The antibody Fv examined here covers a patch of strands and neighbouring loops on a peptidase inhibitor of family I36 from Streptomycetaceae. Every structure and binding effect described is a computational prediction rather than a measurement.

Target: MKNRKNRLKSASVALAGLLAATCLSGATASPAAAASCPWPYVCFQDDNGTILTMYKDTGWQTTSARTRTARWVTNARNEDCAWLKFSSGFIDQLRPGQSFGLGSGVVAINITYGCPTSV

Starting Fv: VH: QVQLVQSGAEVKKPGSSVKVSCKASGGRIRDLFIHWVRQAPGQGLEWMGIIYLYLDSIYYNQRFKGRVTITADESTSTAYMELSSLRSEDTAVYYCAREYLGRFPRRLLDVWGQGTLVTVSS VL: DIVMTQTPLSLSVTPGQPASISCRSSQSLVYGSGRNYLHWYLQKPGQSPQLLIYEASNRFSGVPDRFSGSGSGTDFTLKISRVEAEDVGVYYCMQSFELPYTFGQGTKLEIK

The two are predicted to dock like this:
Amino acid sequence: MKNRKNRLKSASVALAGLLAATCLSGATASPAAAASCPWPYVCFQDDNGTILTMYKDTGWQTTSARTRTARWVTNARNEDCAWLKFSSGFIDQLRPGQSFGLGSGVVAINITYGCPTSV
Amino acid sequence: QVQLVQSGAEVKKPGSSVKVSCKASGGRIRDLFIHWVRQAPGQGLEWMGIIYLYLDSIYYNQRFKGRVTITADESTSTAYMELSSLRSEDTAVYYCAREYLGRFPRRLLDVWGQGTLVTVSS
Amino acid sequence: DIVMTQTPLSLSVTPGQPASISCRSSQSLVYGSGRNYLHWYLQKPGQSPQLLIYEASNRFSGVPDRFSGSGSGTDFTLKISRVEAEDVGVYYCMQSFELPYTFGQGTKLEIK
Repeated sequence: MKNRKNRLKSASVALAGLLAATCLSGATASPAAAASCPWPYVCFQDDNGTILTMYKDTGWQTTSARTRTARWVTNARNEDCAWLKFSSGFIDQLRPGQSFGLGSGVVAINITYGCPTSV
Repeated sequence: QVQLVQSGAEVKKPGSSVKVSCKASGGRIRDLFIHWVRQAPGQGLEWMGIIYLYLDSIYYNQRFKGRVTITADESTSTAYMELSSLRSEDTAVYYCAREYLGRFPRRLLDVWGQGTLVTVSS
Repeated sequence: DIVMTQTPLSLSVTPGQPASISCRSSQSLVYGSGRNYLHWYLQKPGQSPQLLIYEASNRFSGVPDRFSGSGSGTDFTLKISRVEAEDVGVYYCMQSFELPYTFGQGTKLEIK
């Protein structure tokens, strides 16, 4: 009887391993980082996926010094973009549910309703 | 598909201004990052600036020191680049281009207008 | 500003022969996710620039597989395995790591 419960646990581990393998191709979020950021936040995370800071308000917001040390960012919102501004003046789009790695500190964030794409 | 169609060639005198238009079809101008790039005859490409109307965001290459003004009009789906205090070295083909906006930020210019020749001569 | 240096500035190639163009940046173009913000464009005579290769090594849609890109950080290469007459034009590398975007000087490809 207990062997079936162990088989289900083994299947869960295999499924997690498969997801990790498919996430090796570039700008995909690590599974741990994505799972930890609660709706409706945009979470700034360290190299381990630990949340350093979180933002939820719409409009441009200046980031804290702690946010600017982040190595990952995750948008836990379902329909809304986050826009990440860098000191160079550059603005990158972070789509709903998306995570990606940061090469430099984000100096401002804007959360907007909706998320446009190129057609 | 998004297409960018620019205004026709212009001949200008030194000290005047030129305003080049870039009309977007197949998408709303407010949803597009529109860049301006110029190319002097026989020379390379020079980035001038960017507008993103959705965020009211504009950034200029400091090389132009306030001579360039980039605007957009959502009602006509048109971006504009105005270059003032023209000099002979401003003779160039002026391009608009959109930045691809997809699943990940790629920061690439994938659709270009046909170019607008501006000739500055006395 | 990031300086982009292309070599050679011109090439004359017999049809069917390979070509190689080098692009060097004054600083690393690798971003936090490991992606290189380096792209290759071709400007055919009388035309607007067109995208060939994005993020150092990815062919853009519709680009023939005789075009390939490689490199990372500061040193990048565009290769054409077999040059065809339609490949004539000026090749530019562009960095989009930071604003302002900057281009290499261009490499003019001609057919012998």

Residues are numbered sequentially along each chain, not by an antibody scheme. The target's strands present hydrophobic Trp83, Phe90 and Ile91 beside acidic Asp92, while its tail supplies Pro116 and Ser118. The starting Fv is the first lead.

## Trial 1: heavy-chain F104S

Heavy-chain Phe104, which only grazes target Gln98, becomes serine. The predicted outcome is no real change in binding. Serine makes no lasting contact, suggesting that the ring contributes little in this pose. The edit is not kept.

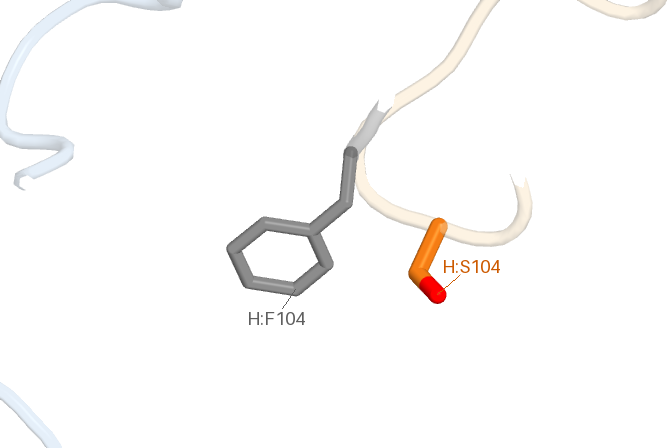
Heavy-chain F104S, with the old binder overlaid on the new pose, the old side chain gray and the new orange; target residues, blue in other close-ups, are too distant to draw. Dashes in these pictures mark polar contacts in a single prediction; a bond that most other predictions lack is treated as absent in the text.

## Trial 2: heavy-chain Y54L/Y100R

Heavy-chain Tyr54 rests against target Trp83, Thr112 and Pro116 and hydrogen-bonds to Thr112 and the Tyr113 backbone; heavy-chain Tyr100 touches target Ser118. With Y54L/Y100R, the Fv is predicted to bind no differently, so the current lead stays.

Leu54 retains only target Trp83, and Arg100 brushes target Val119. The pose shifts, and new contacts from heavy-chain Leu55 to target Trp60 and heavy-chain Leu101 to target Pro116 may compensate.

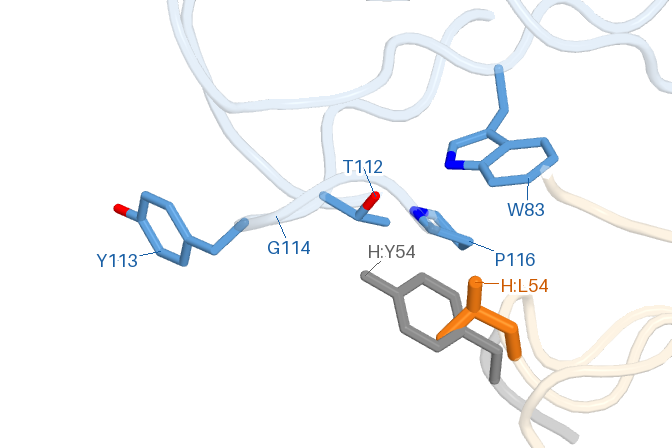
Heavy-chain Y54L with target Trp83, Thr112, Tyr113 and Pro116.

## Trial 3: light-chain G32S

Light-chain Gly32 skims the target from Gly101 to Gly103. Engineered into the current lead, G32S preserves predicted binding. Serine hydrogen-bonds to the backbones of target Arg71 and Leu102, but these bonds may merely replace bonds to water. Glycine stays.

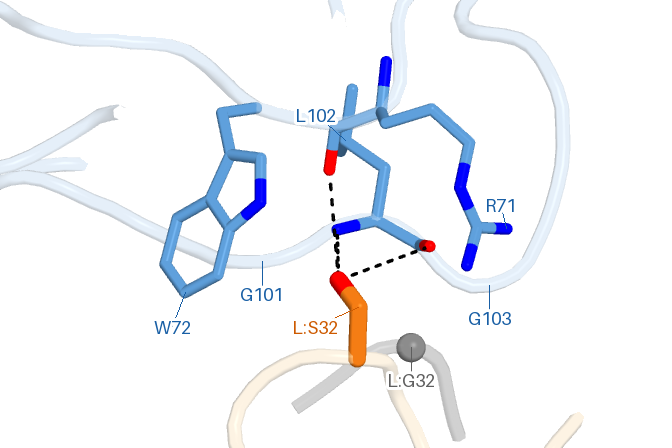
Light-chain G32S with target Arg71, Trp72 and Gly101 to Gly103.

## Trial 4: heavy-chain L101Y

Heavy-chain Leu101 lies against target Trp83 and Gln93, its backbone hydrogen-bonded to target Ser118. The outcome of L101Y is a large loss of predicted binding. No reliable pose emerges, so crowding by the larger ring is only a guess. Leucine stays.

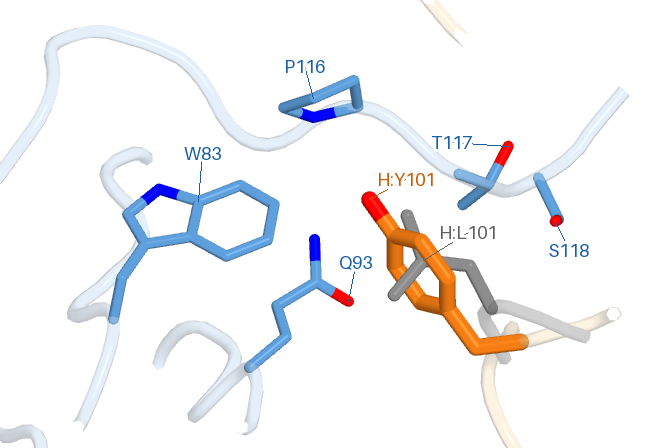
Heavy-chain L101Y with target Trp83, Gln93 and Pro116 to Ser118.

## Trial 5: heavy-chain Y52F

Heavy-chain Tyr52 sits against target Trp83. Y52F, which removes its hydroxyl, is predicted to make the Fv bind better. The ring keeps its partner, while heavy-chain Leu101 gains packing with target Pro116 and a backbone hydrogen bond to target Thr117. A less polar ring probably suits this hydrophobic patch. Y52F is carried forward.

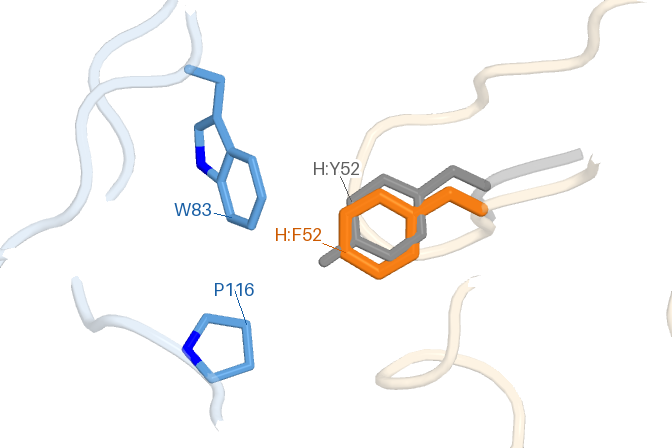
Heavy-chain Y52F with target Trp83 and Pro116.

## Trial 6: heavy-chain R107G/light-chain Y31D

Heavy-chain Arg107 leans on target Phe90 and forms a salt bridge with target Asp92; light-chain Tyr31 touches target Phe86. Built into the current lead, R107G/Y31D greatly loosens modelled binding and is dropped. Neither new residue holds a contact, and the pose shifts. The missing salt bridge is a plausible cause, but the two edits are not separated here.

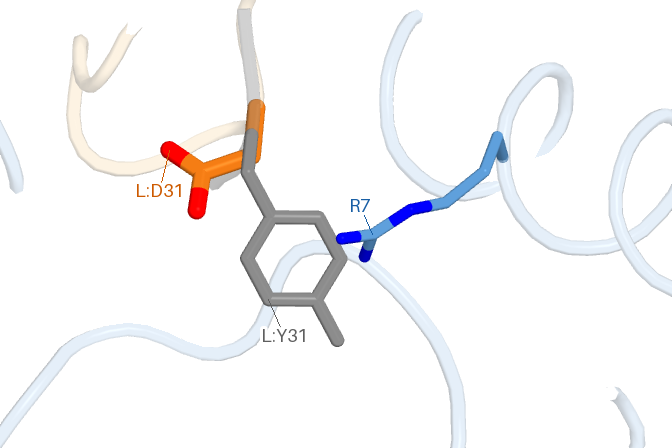
Light-chain Y31D with target Arg7, the old binder overlaid on the new pose.

## Trial 7: heavy-chain Y100Q

Heavy-chain Tyr100, lying against target Ser118, becomes glutamine. The result is a large predicted loss, and tyrosine stays. Glutamine still reaches Ser118, but heavy-chain Asp31 leaves target Pro116 and heavy-chain Tyr54 loses its hydrogen bond to target Thr112. The damage may be indirect: arginine is tolerated here alongside Y54L, so a ring does not appear essential.

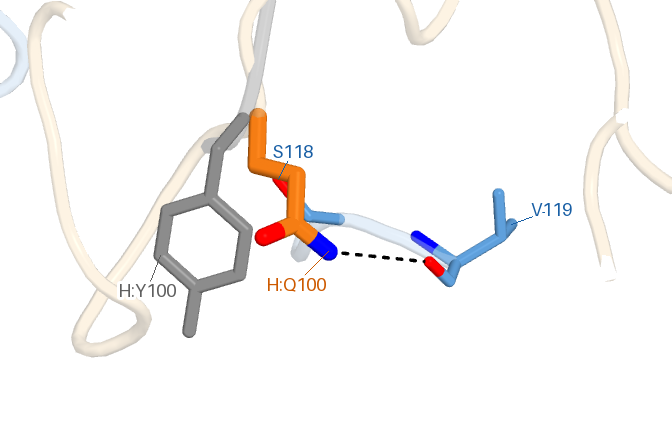
Heavy-chain Y100Q with target Ser118 and Val119.

## Trial 8: heavy-chain D31F

Heavy-chain Asp31 touches target Pro116. D31F is predicted to make the Fv bind worse and is set aside. Phenylalanine keeps that contact, but heavy-chain Tyr100 loses target Ser118 and heavy-chain Leu101 loses target Pro116. Despite some new packing nearby, the added bulk seems to unsettle the target's tail.

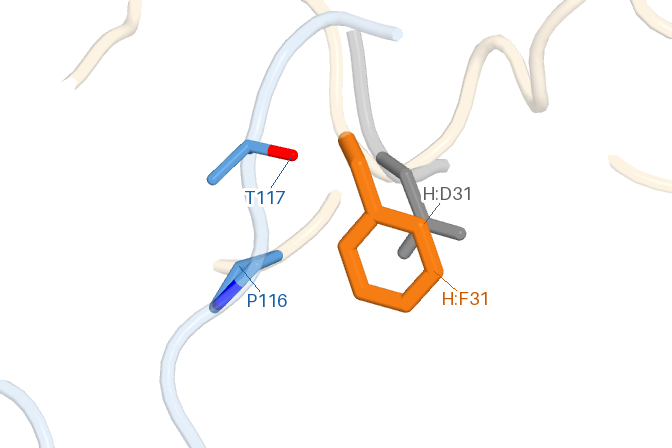
Heavy-chain D31F with target Pro116 and Thr117.

## Trial 9: heavy-chain G102L

Heavy-chain Gly102 lightly contacts target Gln93, Arg95 and Thr117. Introduced into the current lead, G102L sharply weakens computed binding. Leucine settles against Thr117, but the pose shifts and contacts vanish, including that of heavy-chain Phe33 with target Trp83. The loop probably needs the small size or flexibility of glycine, which stays.

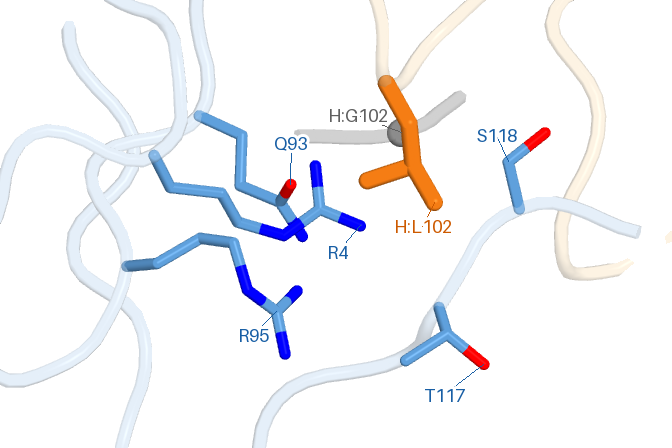
Heavy-chain G102L with target Gln93, Arg95, Thr117 and Ser118.

## Trial 10: heavy-chain R103W/R107G

Heavy-chain Arg103 hydrogen-bonds through its backbone to target Gln98, while heavy-chain Arg107 engages target Phe90 and Asp92. The outcome of R103W/R107G is a loss of predicted binding, and neither edit is kept. Tryptophan packs against Gln98, and glycine holds nothing. Both variants containing R107G lose ground, which implicates it without isolating it.

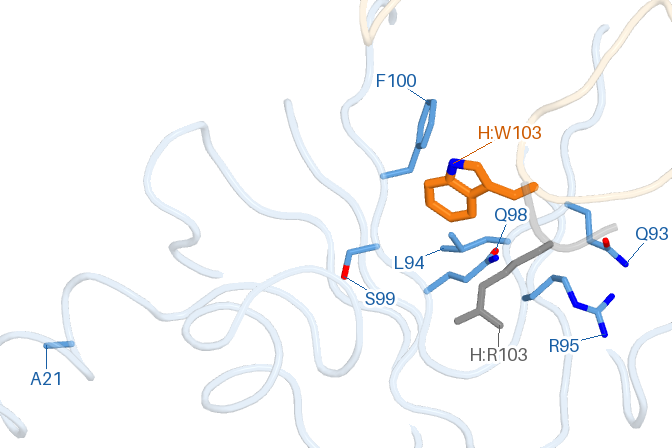
Heavy-chain R103W with target Gln93, Arg95, Gln98 and Phe100.

## Trial 11: light-chain S96A

Light-chain Ser96 just reaches target Phe90. With S96A, the Fv is expected to bind better. Alanine's contact is equally faint, but heavy-chain Phe33 gains target Ile91, and light-chain Leu99 forms a backbone-to-backbone hydrogen bond with target Ser88. Removing the hydroxyl may help neighbouring loops settle. S96A joins Y52F in the current lead.

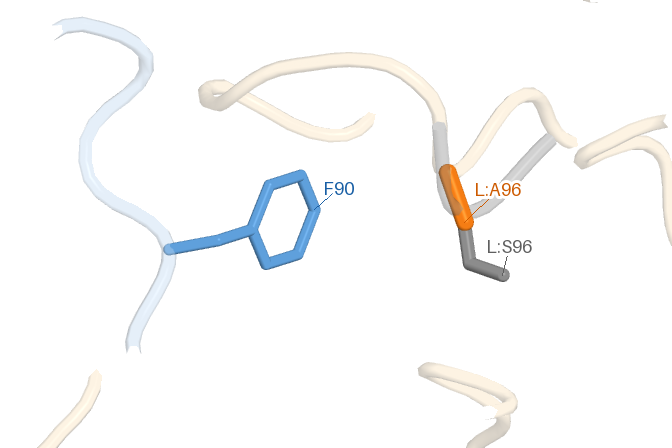
Light-chain S96A with target Phe90.

## Trial 12: light-chain Y101V

Light-chain Tyr101 presses against target Phe90. Placed in the current lead, Y101V greatly loosens predicted binding. Valine makes no stable contact, and the Fv adopts a different pose, probably because the short side chain cannot replace the aromatic packing. Tyrosine stays.

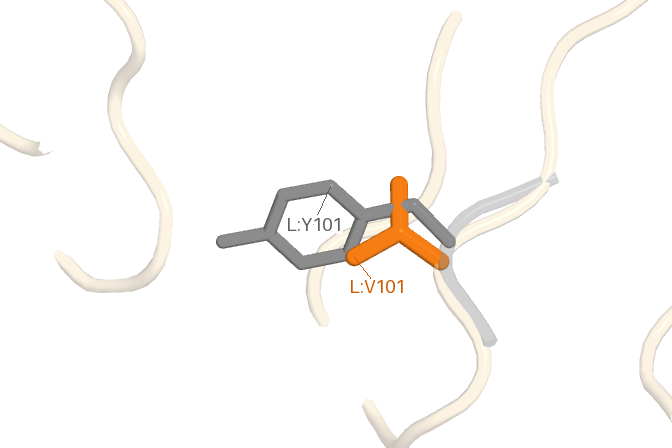
Light-chain Y101V, the old binder overlaid on the new pose, with no target residue near enough to draw.

## Trial 13: light-chain Y31D/F97I

Light-chain Tyr31 now touches target Gly103 and hydrogen-bonds to its backbone; light-chain Phe97 grazes target Ser88 and Phe90. The outcome of Y31D/F97I is a gain in predicted binding, and both edits are carried forward.

Asp31 still touches target Gly103, and Ile97 remains peripheral. In a shifted pose, the backbones of heavy-chain Leu101 and Gly102 hydrogen-bond to target Arg95, and light-chain Gly32 pairs backbones with target Gly103. This reseating may explain the gain. Y31D's presence in the losing pair of trial 6 shows why a combined result cannot condemn each edit.

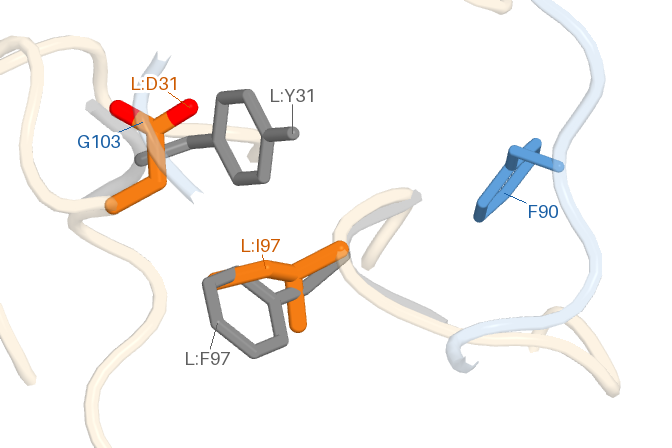
Light-chain Y31D/F97I with target Phe90 and Gly103, the old binder overlaid on the new pose.

## Trial 14: light-chain Y101V

In the updated lead, light-chain Tyr101 still rests on target Phe90. Here Y101V is predicted to make the Fv bind far worse and is dropped. The contact again disappears and the pose changes, suggesting that the ring matters in both backgrounds.

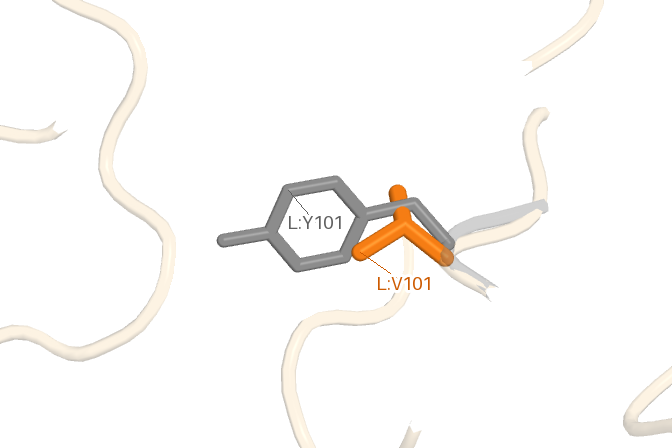
Light-chain Y101V, the old binder overlaid on the new pose, with no target residue in drawing range.

## Trial 15: light-chain L99N

Light-chain Leu99 covers target Gly89 and Phe90 and pairs backbones with target Ser88. Engineered into the current lead, L99N loosens modelled binding. Asparagine keeps Phe90 and hydrogen-bonds to the Ser88 backbone, but loses Gly89; the pose shifts, and the heavy-chain bonds to target Arg95 break. A polar amide probably fits this surface less well. Leucine stays.

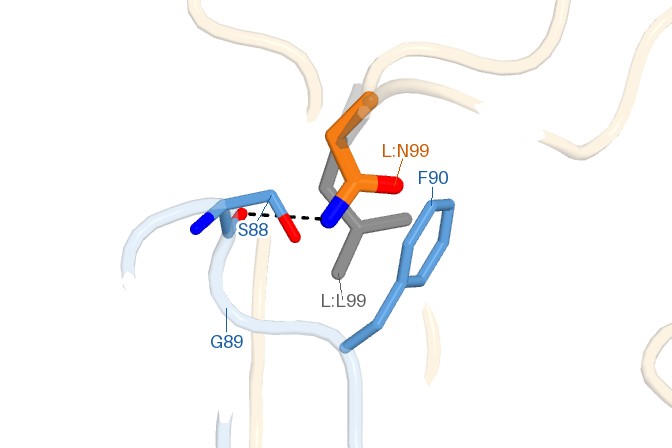
Light-chain L99N with target Ser88, Gly89 and Phe90.

## Trial 16: heavy-chain E99Q

Heavy-chain Glu99, in faint contact with target Ser118, becomes glutamine. The computed outcome is no real change in binding. Glutamine brushes target Ile91 and Ser118, while the backbone bonds to target Arg95 disappear, so neither those bonds nor the charge seems decisive. The edit is not kept.

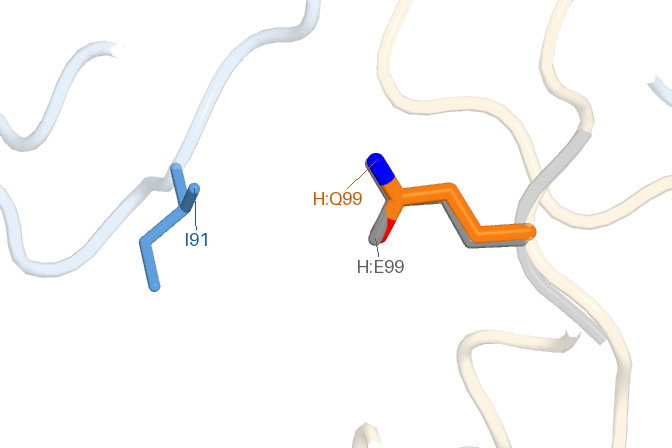
Heavy-chain E99Q with target Ile91.

## Trial 17: light-chain I97F

Light-chain Ile97 skims target Ser88 and Phe90. With phenylalanine restored, the Fv is predicted to bind about as well, so isoleucine stays. The pose shifts, but the ring makes the same marginal contacts. This points to Y31D as the likely source of the gain in trial 13.

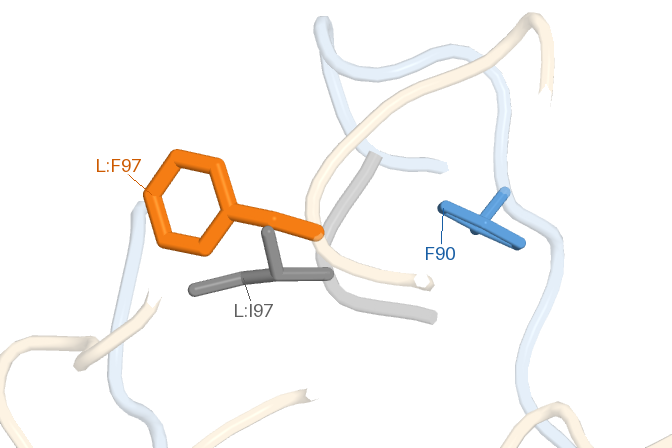
Light-chain I97F with target Phe90.

## The resulting design

The best design overall carries heavy-chain Y52F and light-chain Y31D/S96A/F97I, and is predicted to bind far better than the start.

Final Fv: VH: QVQLVQSGAEVKKPGSSVKVSCKASGGRIRDLFIHWVRQAPGQGLEWMGIIFLYLDSIYYNQRFKGRVTITADESTSTAYMELSSLRSEDTAVYYCAREYLGRFPRRLLDVWGQGTLVTVSS VL: DIVMTQTPLSLSVTPGQPASISCRSSQSLVDGSGRNYLHWYLQKPGQSPQLLIYEASNRFSGVPDRFSGSGSGTDFTLKISRVEAEDVGVYYCMQAIELPYTFGQGTKLEIK

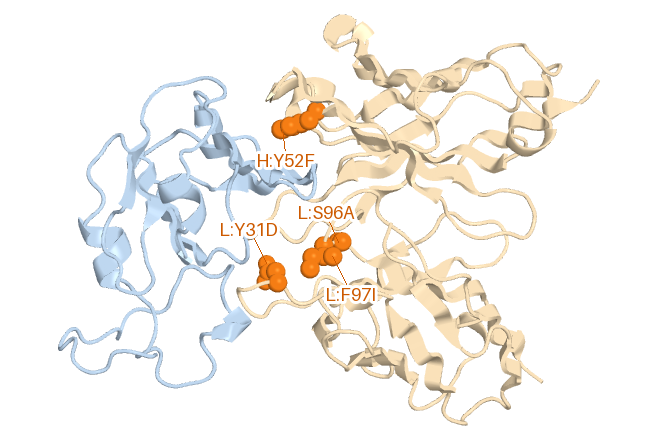
The whole final complex, with the target pale blue, the binder pale orange and side chains that differ from the start as orange spheres.

The predictions favor hydrophobic cover for two target rings. Target Trp83 is met by heavy-chain Phe33, Phe52, Tyr54 and Leu55, with phenylalanine preferred over tyrosine at 52. Target Phe90 is best served by aromatic light-chain Tyr101, nonpolar light-chain Leu99 and Ala96, and probably heavy-chain Arg107, which also pairs with target Asp92.

Along the target's tail, they favor heavy-chain Asp31, Tyr100, Leu101 and Gly102; near target Gly103, light-chain Asp31 appears preferable to tyrosine. Heavy-chain 99 and 104 and light-chain 32 and 97 tolerate the substitutions tried. The changes to avoid are added bulk at heavy-chain 31, 101 or 102, glutamine at heavy-chain 100, and short or polar replacements for the side chains covering target Phe90.